Interviewer: The target is an acetyltransferase from Synechococcales: MTEQTSQAPSIEELIETITELTAYRERLFDDVVGLGKKLRLSQKKIDATIKEHPELTRIDEILTQLKLQRDTQESQA

The starting nanobody, numbered sequentially, is: QVQLVESGGGSVQAGGSLRLSCAASGNISDFGLMGWFRQAPGKEREGVAALRPRDGSTYYADSVKGRFTVSLDNAKNTVYLQMNSLKPEDTALYYCAAPDFGGIGLGLRPLLYSYWGQGTQVTVSA

Folding the sequences together gives this model.
């Protein structure tokens, strides 16, 4: 039994995951901005909240790794 | 180290029902998401249903909406998939999965799930 065959994503799965995670990030970003405006925070405070947001930060790290993997797989095809 | 064990698979005629169970070795409420996936021969693994343990939110593939229900029993540390009105195209190996603790799970996309069970076979005959 080989686990490696079942763990290798297709390029299509990588692209779809990047697309869906990007859309999720955009919604979360808009929600954070919207809450900041509802609370009447200054733009500087909203920007700091975005920069320090743990989930947005984690999503960006994941997107970077997925995009690198996509680019690597495309160059090897 | 997290172990996920599926059970409840079997053979059933079209129109029948099955209930799958996923028992976890860790505290299930600590996962950000729990997902059910399936893979039919010659096809890619696809998402079926997911549940967020913290608030009980659920997500379903369009192909199973209204027929399948994902649920959680915290006391038994188990996630269930109730499958009603089964069709031959539901035939597949069904997996329970979870992302890493502190990880991001993405609904029904399998790529970000890290822990996987061995799977339980569901066969639906015409």
């Amino acid at each position: 039994m080989t686990e490696q065959t079942s763990q290798a994503p297709s390029i299509e799965e990588l692209i779809e995951t990047i697309t869906e995670l990007t859309a999720y990030r955009e919604r979360l970003f808009d929600d954070v901005v919207g809450l900041g405006k509802k609370l009447r925070l200054s733009q500087k405070k909203i920007d700091a909240t975005i920069k320090e947001h743990p989930e947005l930060t984690r999503i960006d790290e994941i997107l970077t790794q997925l995009k690198l993997q996509r680019d690597t797989q495309e160059s090897q095809a | 180290q997290v172990q996920l064990v599926e059970s409840g698979g079997g053979s059933v005629q079209a129109g029948g029902s099955l209930r799958l169970s996923c028992a976890a070795s860790g505290n299930i409420s600590d996962f950000g998401l729990m997902g059910w996936f399936r893979q039919a021969p010659g096809k890619e693994r696809e998402g079926v249903a997911a549940l967020r343990p913290r608030d009980g939110s659920t997500y379903y593939a369009d192909s199973v909406k209204g027929r399948f229900t994902v649920s959680l029993d915290n006391a038994k540390n188990t996630v269930y998939l109730q499958m009603n009105s089964l069709k031959p195209e539901d035939t597949a190996l069904y997996y329970c999965a979870a992302p890493d603790f502190g990880g991001i799970g993405l609904g029904l996309r399998p790529l970000l799930y890290s822990y996987w069970g061995q799977g339980t076979q569901v066969t639906v005959s015409a």

Designer: Every structure and outcome here is a computer prediction, with no binding measured.

Interviewer: The first candidate makes G105E and S114E in the binder's CDR3 loop, where neither original residue steadily touches the target. What happens?

Designer: Predicted affinity rises, and this becomes the baseline. The pose shifts: E105 forms a salt bridge with target R27, and E114 with target R58. Binder F101 gains contact with target I62, while binder I104 leaves target E55. Complementing the arginines probably helps, though either edit could be responsible.

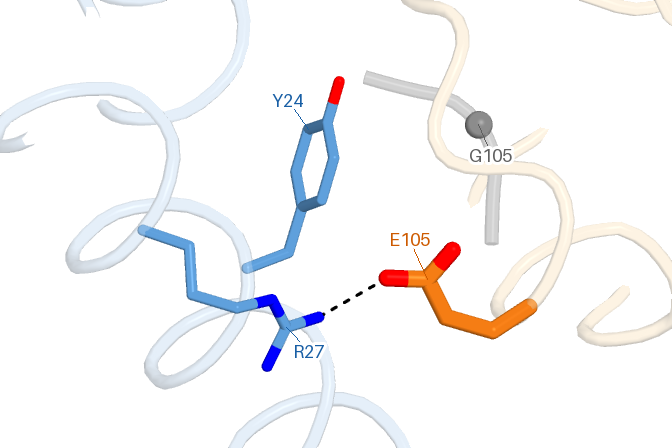
G105E near target Y24 and R27, with the old residue gray, the new orange and the target blue. These views use one predicted model apiece and draw its polar contacts as dashes; the text counts only contacts that most of the models share.

Interviewer: Next come R109K and L112F, also in CDR3. R109 bridges to target E13, E16 and E20, and L112 rests against target T17.

Designer: The pair is predicted to be very damaging, with no reliable pose. Lysine keeps the charge but may not span those glutamates as arginine does, or phenylalanine may crowd the helix.

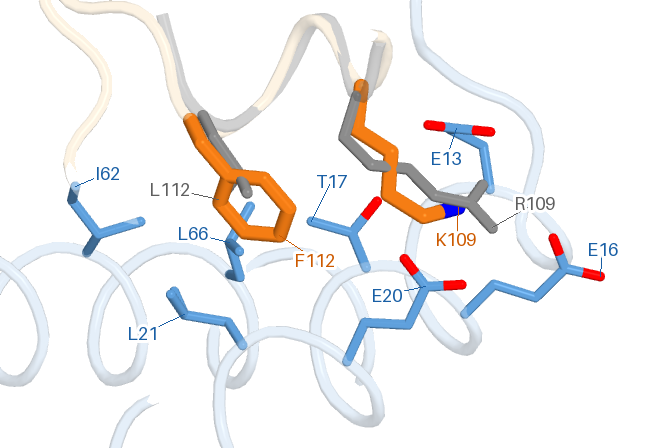
R109K and L112F near target E13, E16, T17 and E20.

Interviewer: What about L112F with E105A, replacing the partner of target R27?

Designer: Predicted affinity falls sharply, and the binder cannot be placed with confidence. Alanine cannot form the bridge, but L112F is common to both setbacks and is also suspect.

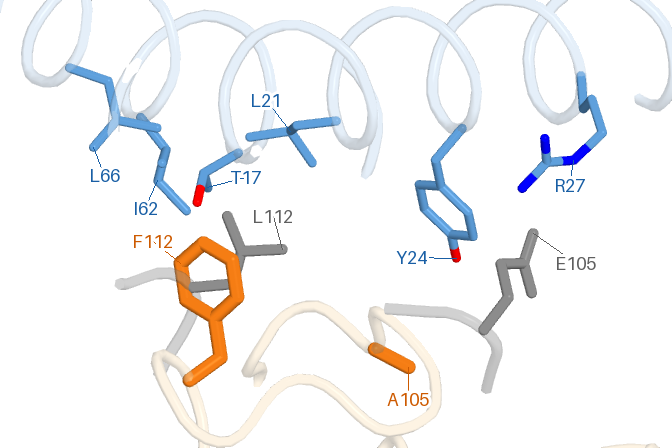
L112F and E105A near target T17 and R27.

Interviewer: Then F101W and E114K? F101, in CDR3, lies against target L21, E55, I59 and I62, while E114 pairs with target R58.

Designer: That is inferior by the score. W101 touches target E55, R58, I59 and I62, but K114 has no steady partner. Facing an arginine with a positive charge plausibly explains the drop, though tryptophan's share is unknown.

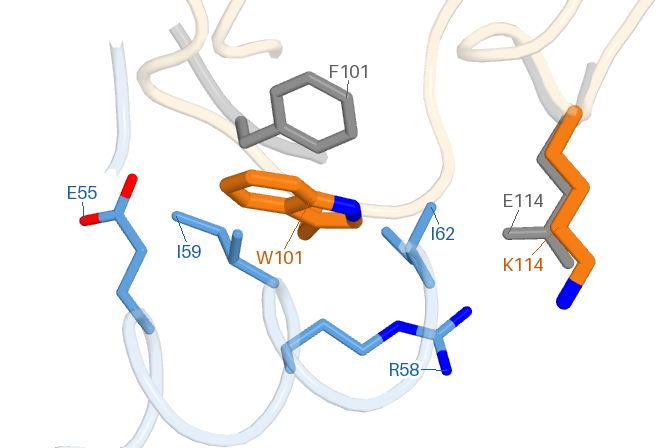
F101W and E114K near target E55, R58, I59 and I62.

Interviewer: Suppose F101G and R109Y replace that packed ring and the glutamate-binding arginine.

Designer: The candidate is far inferior by the score and has no dependable pose. It probably suffers from giving up both hydrophobic packing and charge pairing.

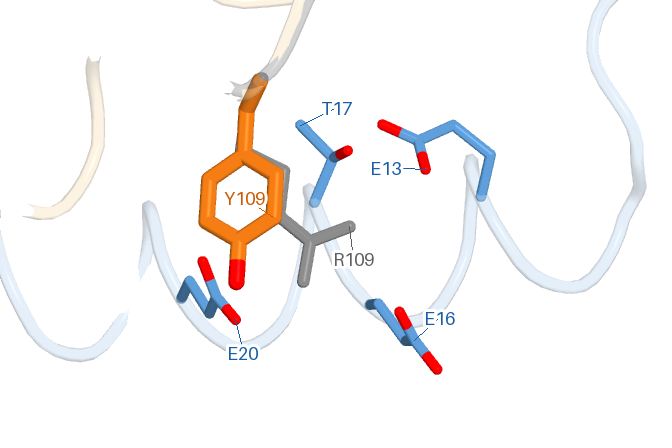
R109Y near target E13, E16, T17 and E20.

Interviewer: How do L112K and Y113W fare? L112 touches target T17, and its CDR3 neighbor Y113 has no steady contact.

Designer: Predicted affinity drops steeply, leaving the placement uncertain. Lysine may put a charge where leucine packs, or tryptophan may disturb the loop.

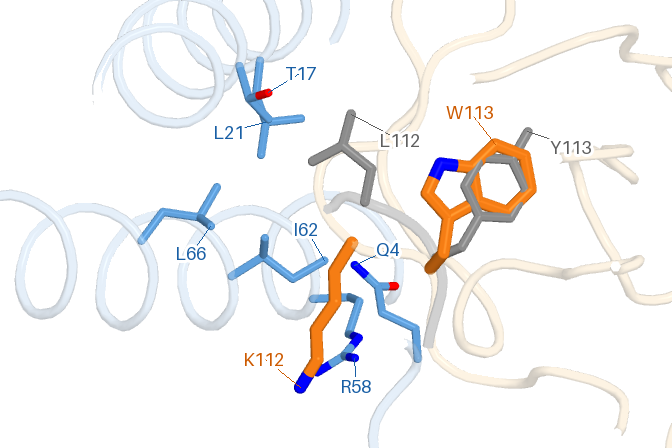
L112K and Y113W near target T17, L21, R58 and I62.

Interviewer: And R109L with E114S, at the positions bridging to the target's glutamates and R58?

Designer: They are predicted to be damaging. L109 still leans on target E20, but S114 makes no steady contact. Nonpolar packing seems a poor trade for the salt bridges lost at both positions.

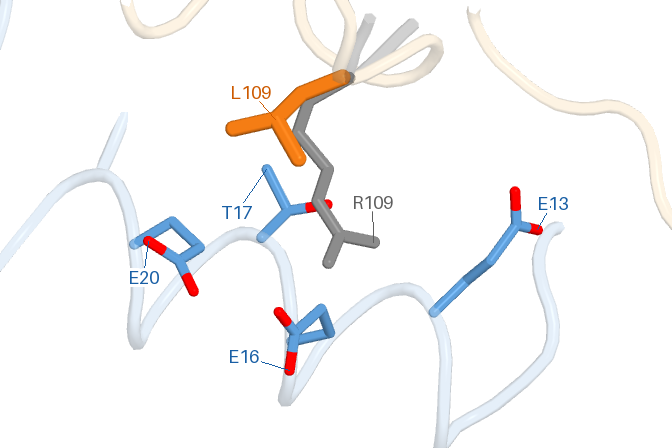
R109L near target E13, E16, T17 and E20.

Interviewer: Take G103H and L111H, both in CDR3. G103's backbone hydrogen-bonds to target Y24, and L111 nestles among target P9, E13, L14, T17 and L66.

Designer: By the score, this is much inferior, and no convincing complex emerges. Polar histidine may suit leucine's largely hydrophobic surroundings poorly, though G103H could contribute.

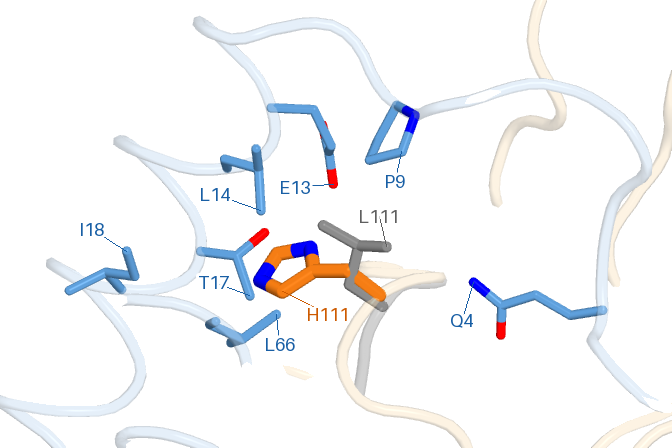
L111H near target P9, E13, L14, T17 and L66.

Interviewer: What if F101Q and G103F change the ring beside target I59 and the glycine beside target Y24?

Designer: The modelled effect is severely damaging, with no trustworthy pose. Glutamine presumably covers the hydrophobic patch less well, and a ring at 103 may be too bulky.

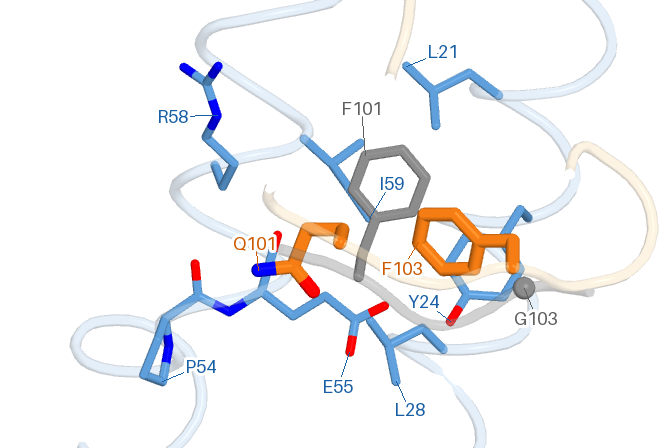
G103F and F101Q near target L21, Y24, E55 and I59.

Interviewer: Now F101W with R109S, at that same patch and the target's glutamate cluster?

Designer: Predicted affinity falls a long way, and the pose is unresolved. Serine cannot replace arginine's salt bridges, which may be explanation enough. Tryptophan's own effect remains unclear.

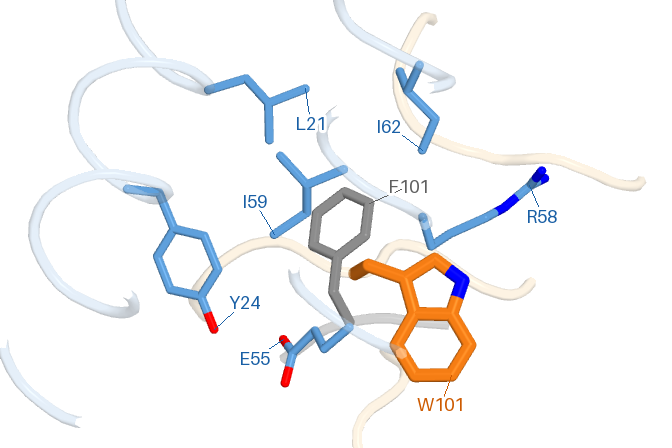
F101W near target L21, Y24, E55, R58, I59 and I62.

Interviewer: Consider E105R and L111E. E105 pairs with target R27, and L111 packs against target L14 and L66.

Designer: This candidate is far inferior by the score, without a credible pose. Both edits could introduce repulsion, R105 near target R27 and E111 near target E13, and the latter also puts charge into a hydrophobic site.

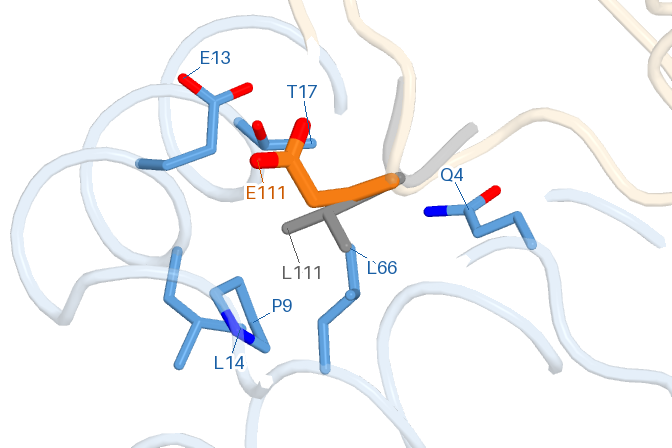
L111E near target P9, E13, L14, T17 and L66.

Interviewer: Where do E105V and R109V lead, given that both original residues form salt bridges?

Designer: To a large fall in predicted affinity and no settled pose. Short, uncharged valines cannot pair with either charged patch, which is the likely cause.

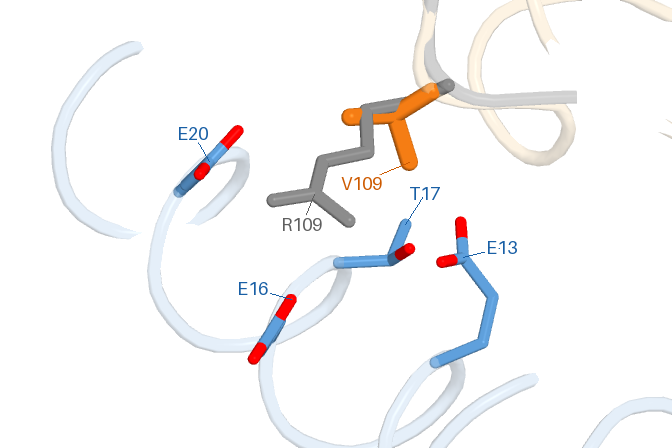
R109V near target E13, E16, T17 and E20.

Interviewer: How about D100E and L111F? D100, in CDR3, bridges to target R58, and L111 fills the site by target L14.

Designer: They are predicted to be strongly damaging. E100 loses the bridge, and F111 keeps target P9, T17 and L66 but loses E13 and L14. Binder R109 also lets go of target E13. Fit appears to matter even when charge and hydrophobicity are preserved.

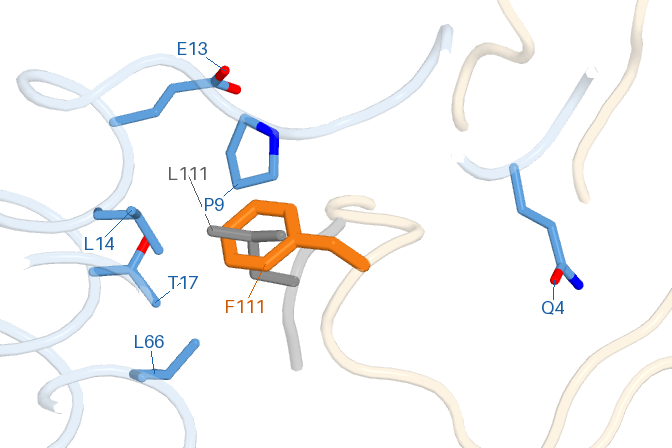
L111F near target P9, E13, L14, T17 and L66.

Interviewer: Next, D100Y and L112Y replace the residues touching target R58 and T17.

Designer: Predicted affinity plunges, and no pose is reliable. Tyrosine removes the charge at 100 and may crowd position 112, as phenylalanine might.

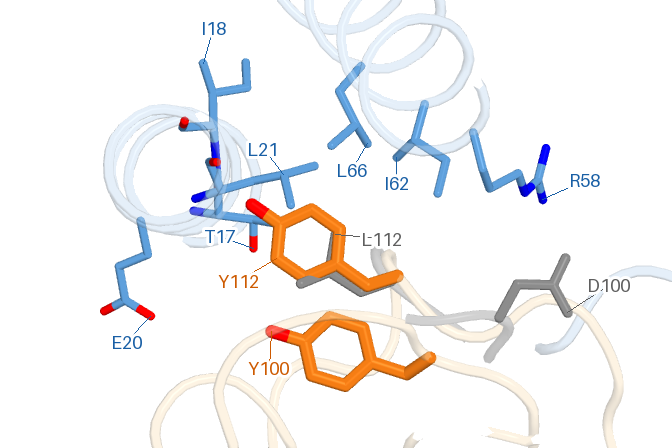
L112Y and D100Y near target T17, L21, R58 and I62.

Interviewer: What do G32P and G103T do? G32, in CDR1, has no steady contact, while G103 bonds to target Y24 through its backbone.

Designer: The pair is predicted to be advantageous and becomes the baseline. T103 packs against target Y24, so a small branched side chain seems to fit. P32 makes no steady contact either. It might stiffen its loop, but the contacts cannot show whether it helps.

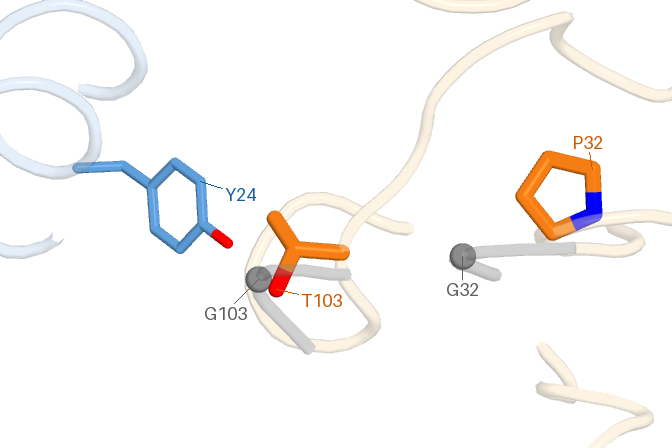
G103T and G32P, with target Y24.

Interviewer: From there, F101W and T103V? F101 contacts target L21, E55, I59 and I62, and T103 contacts target Y24.

Designer: The result is superior by the score, so both carry forward. W101 keeps those contacts, adds target Y24 and R58, and hydrogen-bonds to target E55, although binder D100 loses its bridge to R58. V103 stays against Y24. The larger ring and less polar valine probably improve packing, suggesting that the earlier W101 candidates suffered from their accompanying edits.

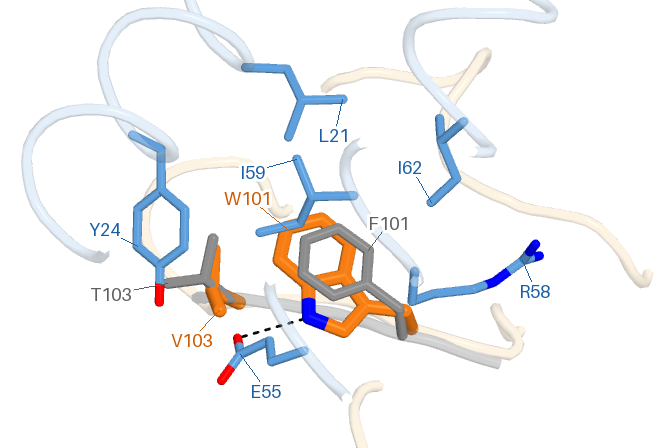
F101W and T103V near target L21, Y24, E55, R58, I59 and I62.

Interviewer: Which design is best overall?

Designer: That last one, with G32P, F101W, G103V, G105E and S114E. It is far superior to the start by the score, with a confidently predicted interface: QVQLVESGGGSVQAGGSLRLSCAASGNISDFPLMGWFRQAPGKEREGVAALRPRDGSTYYADSVKGRFTVSLDNAKNTVYLQMNSLKPEDTALYYCAAPDWGVIELGLRPLLYEYWGQGTQVTVSA

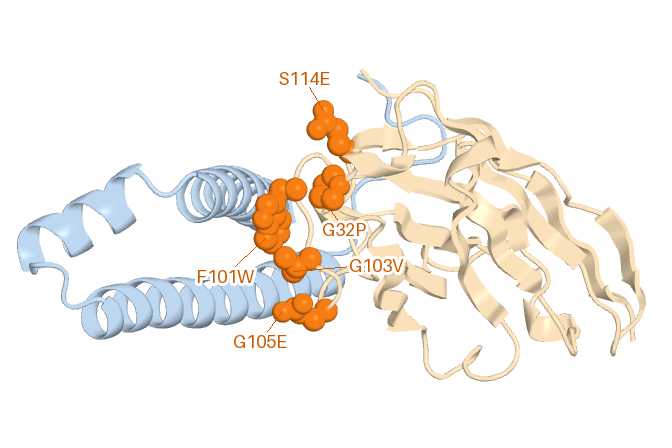
The final complex, with the target pale blue, the binder pale orange and changed side chains as orange spheres.

Interviewer: So what does this target want from a binder?

Designer: The predictions favor a CDR3 that lays hydrophobic side chains along the target's helices: an aromatic at 101, preferably tryptophan, a small branched residue at 103, and leucines at 106, 111 and 112. Arginine at 109 serves target E13, E16 and E20, while binder P110 touches target E13 and framework E44 hydrogen-bonds to target S10. Glutamates at 105 and 114 also look favorable, although their bridges are not among the final model's main contacts.

The predictions argue against replacing R109, reversing those acidic charges, shrinking 101, or putting rings or charges at 103, 111 or 112 where tested. Because edits come in pairs, each single-position preference remains an inference.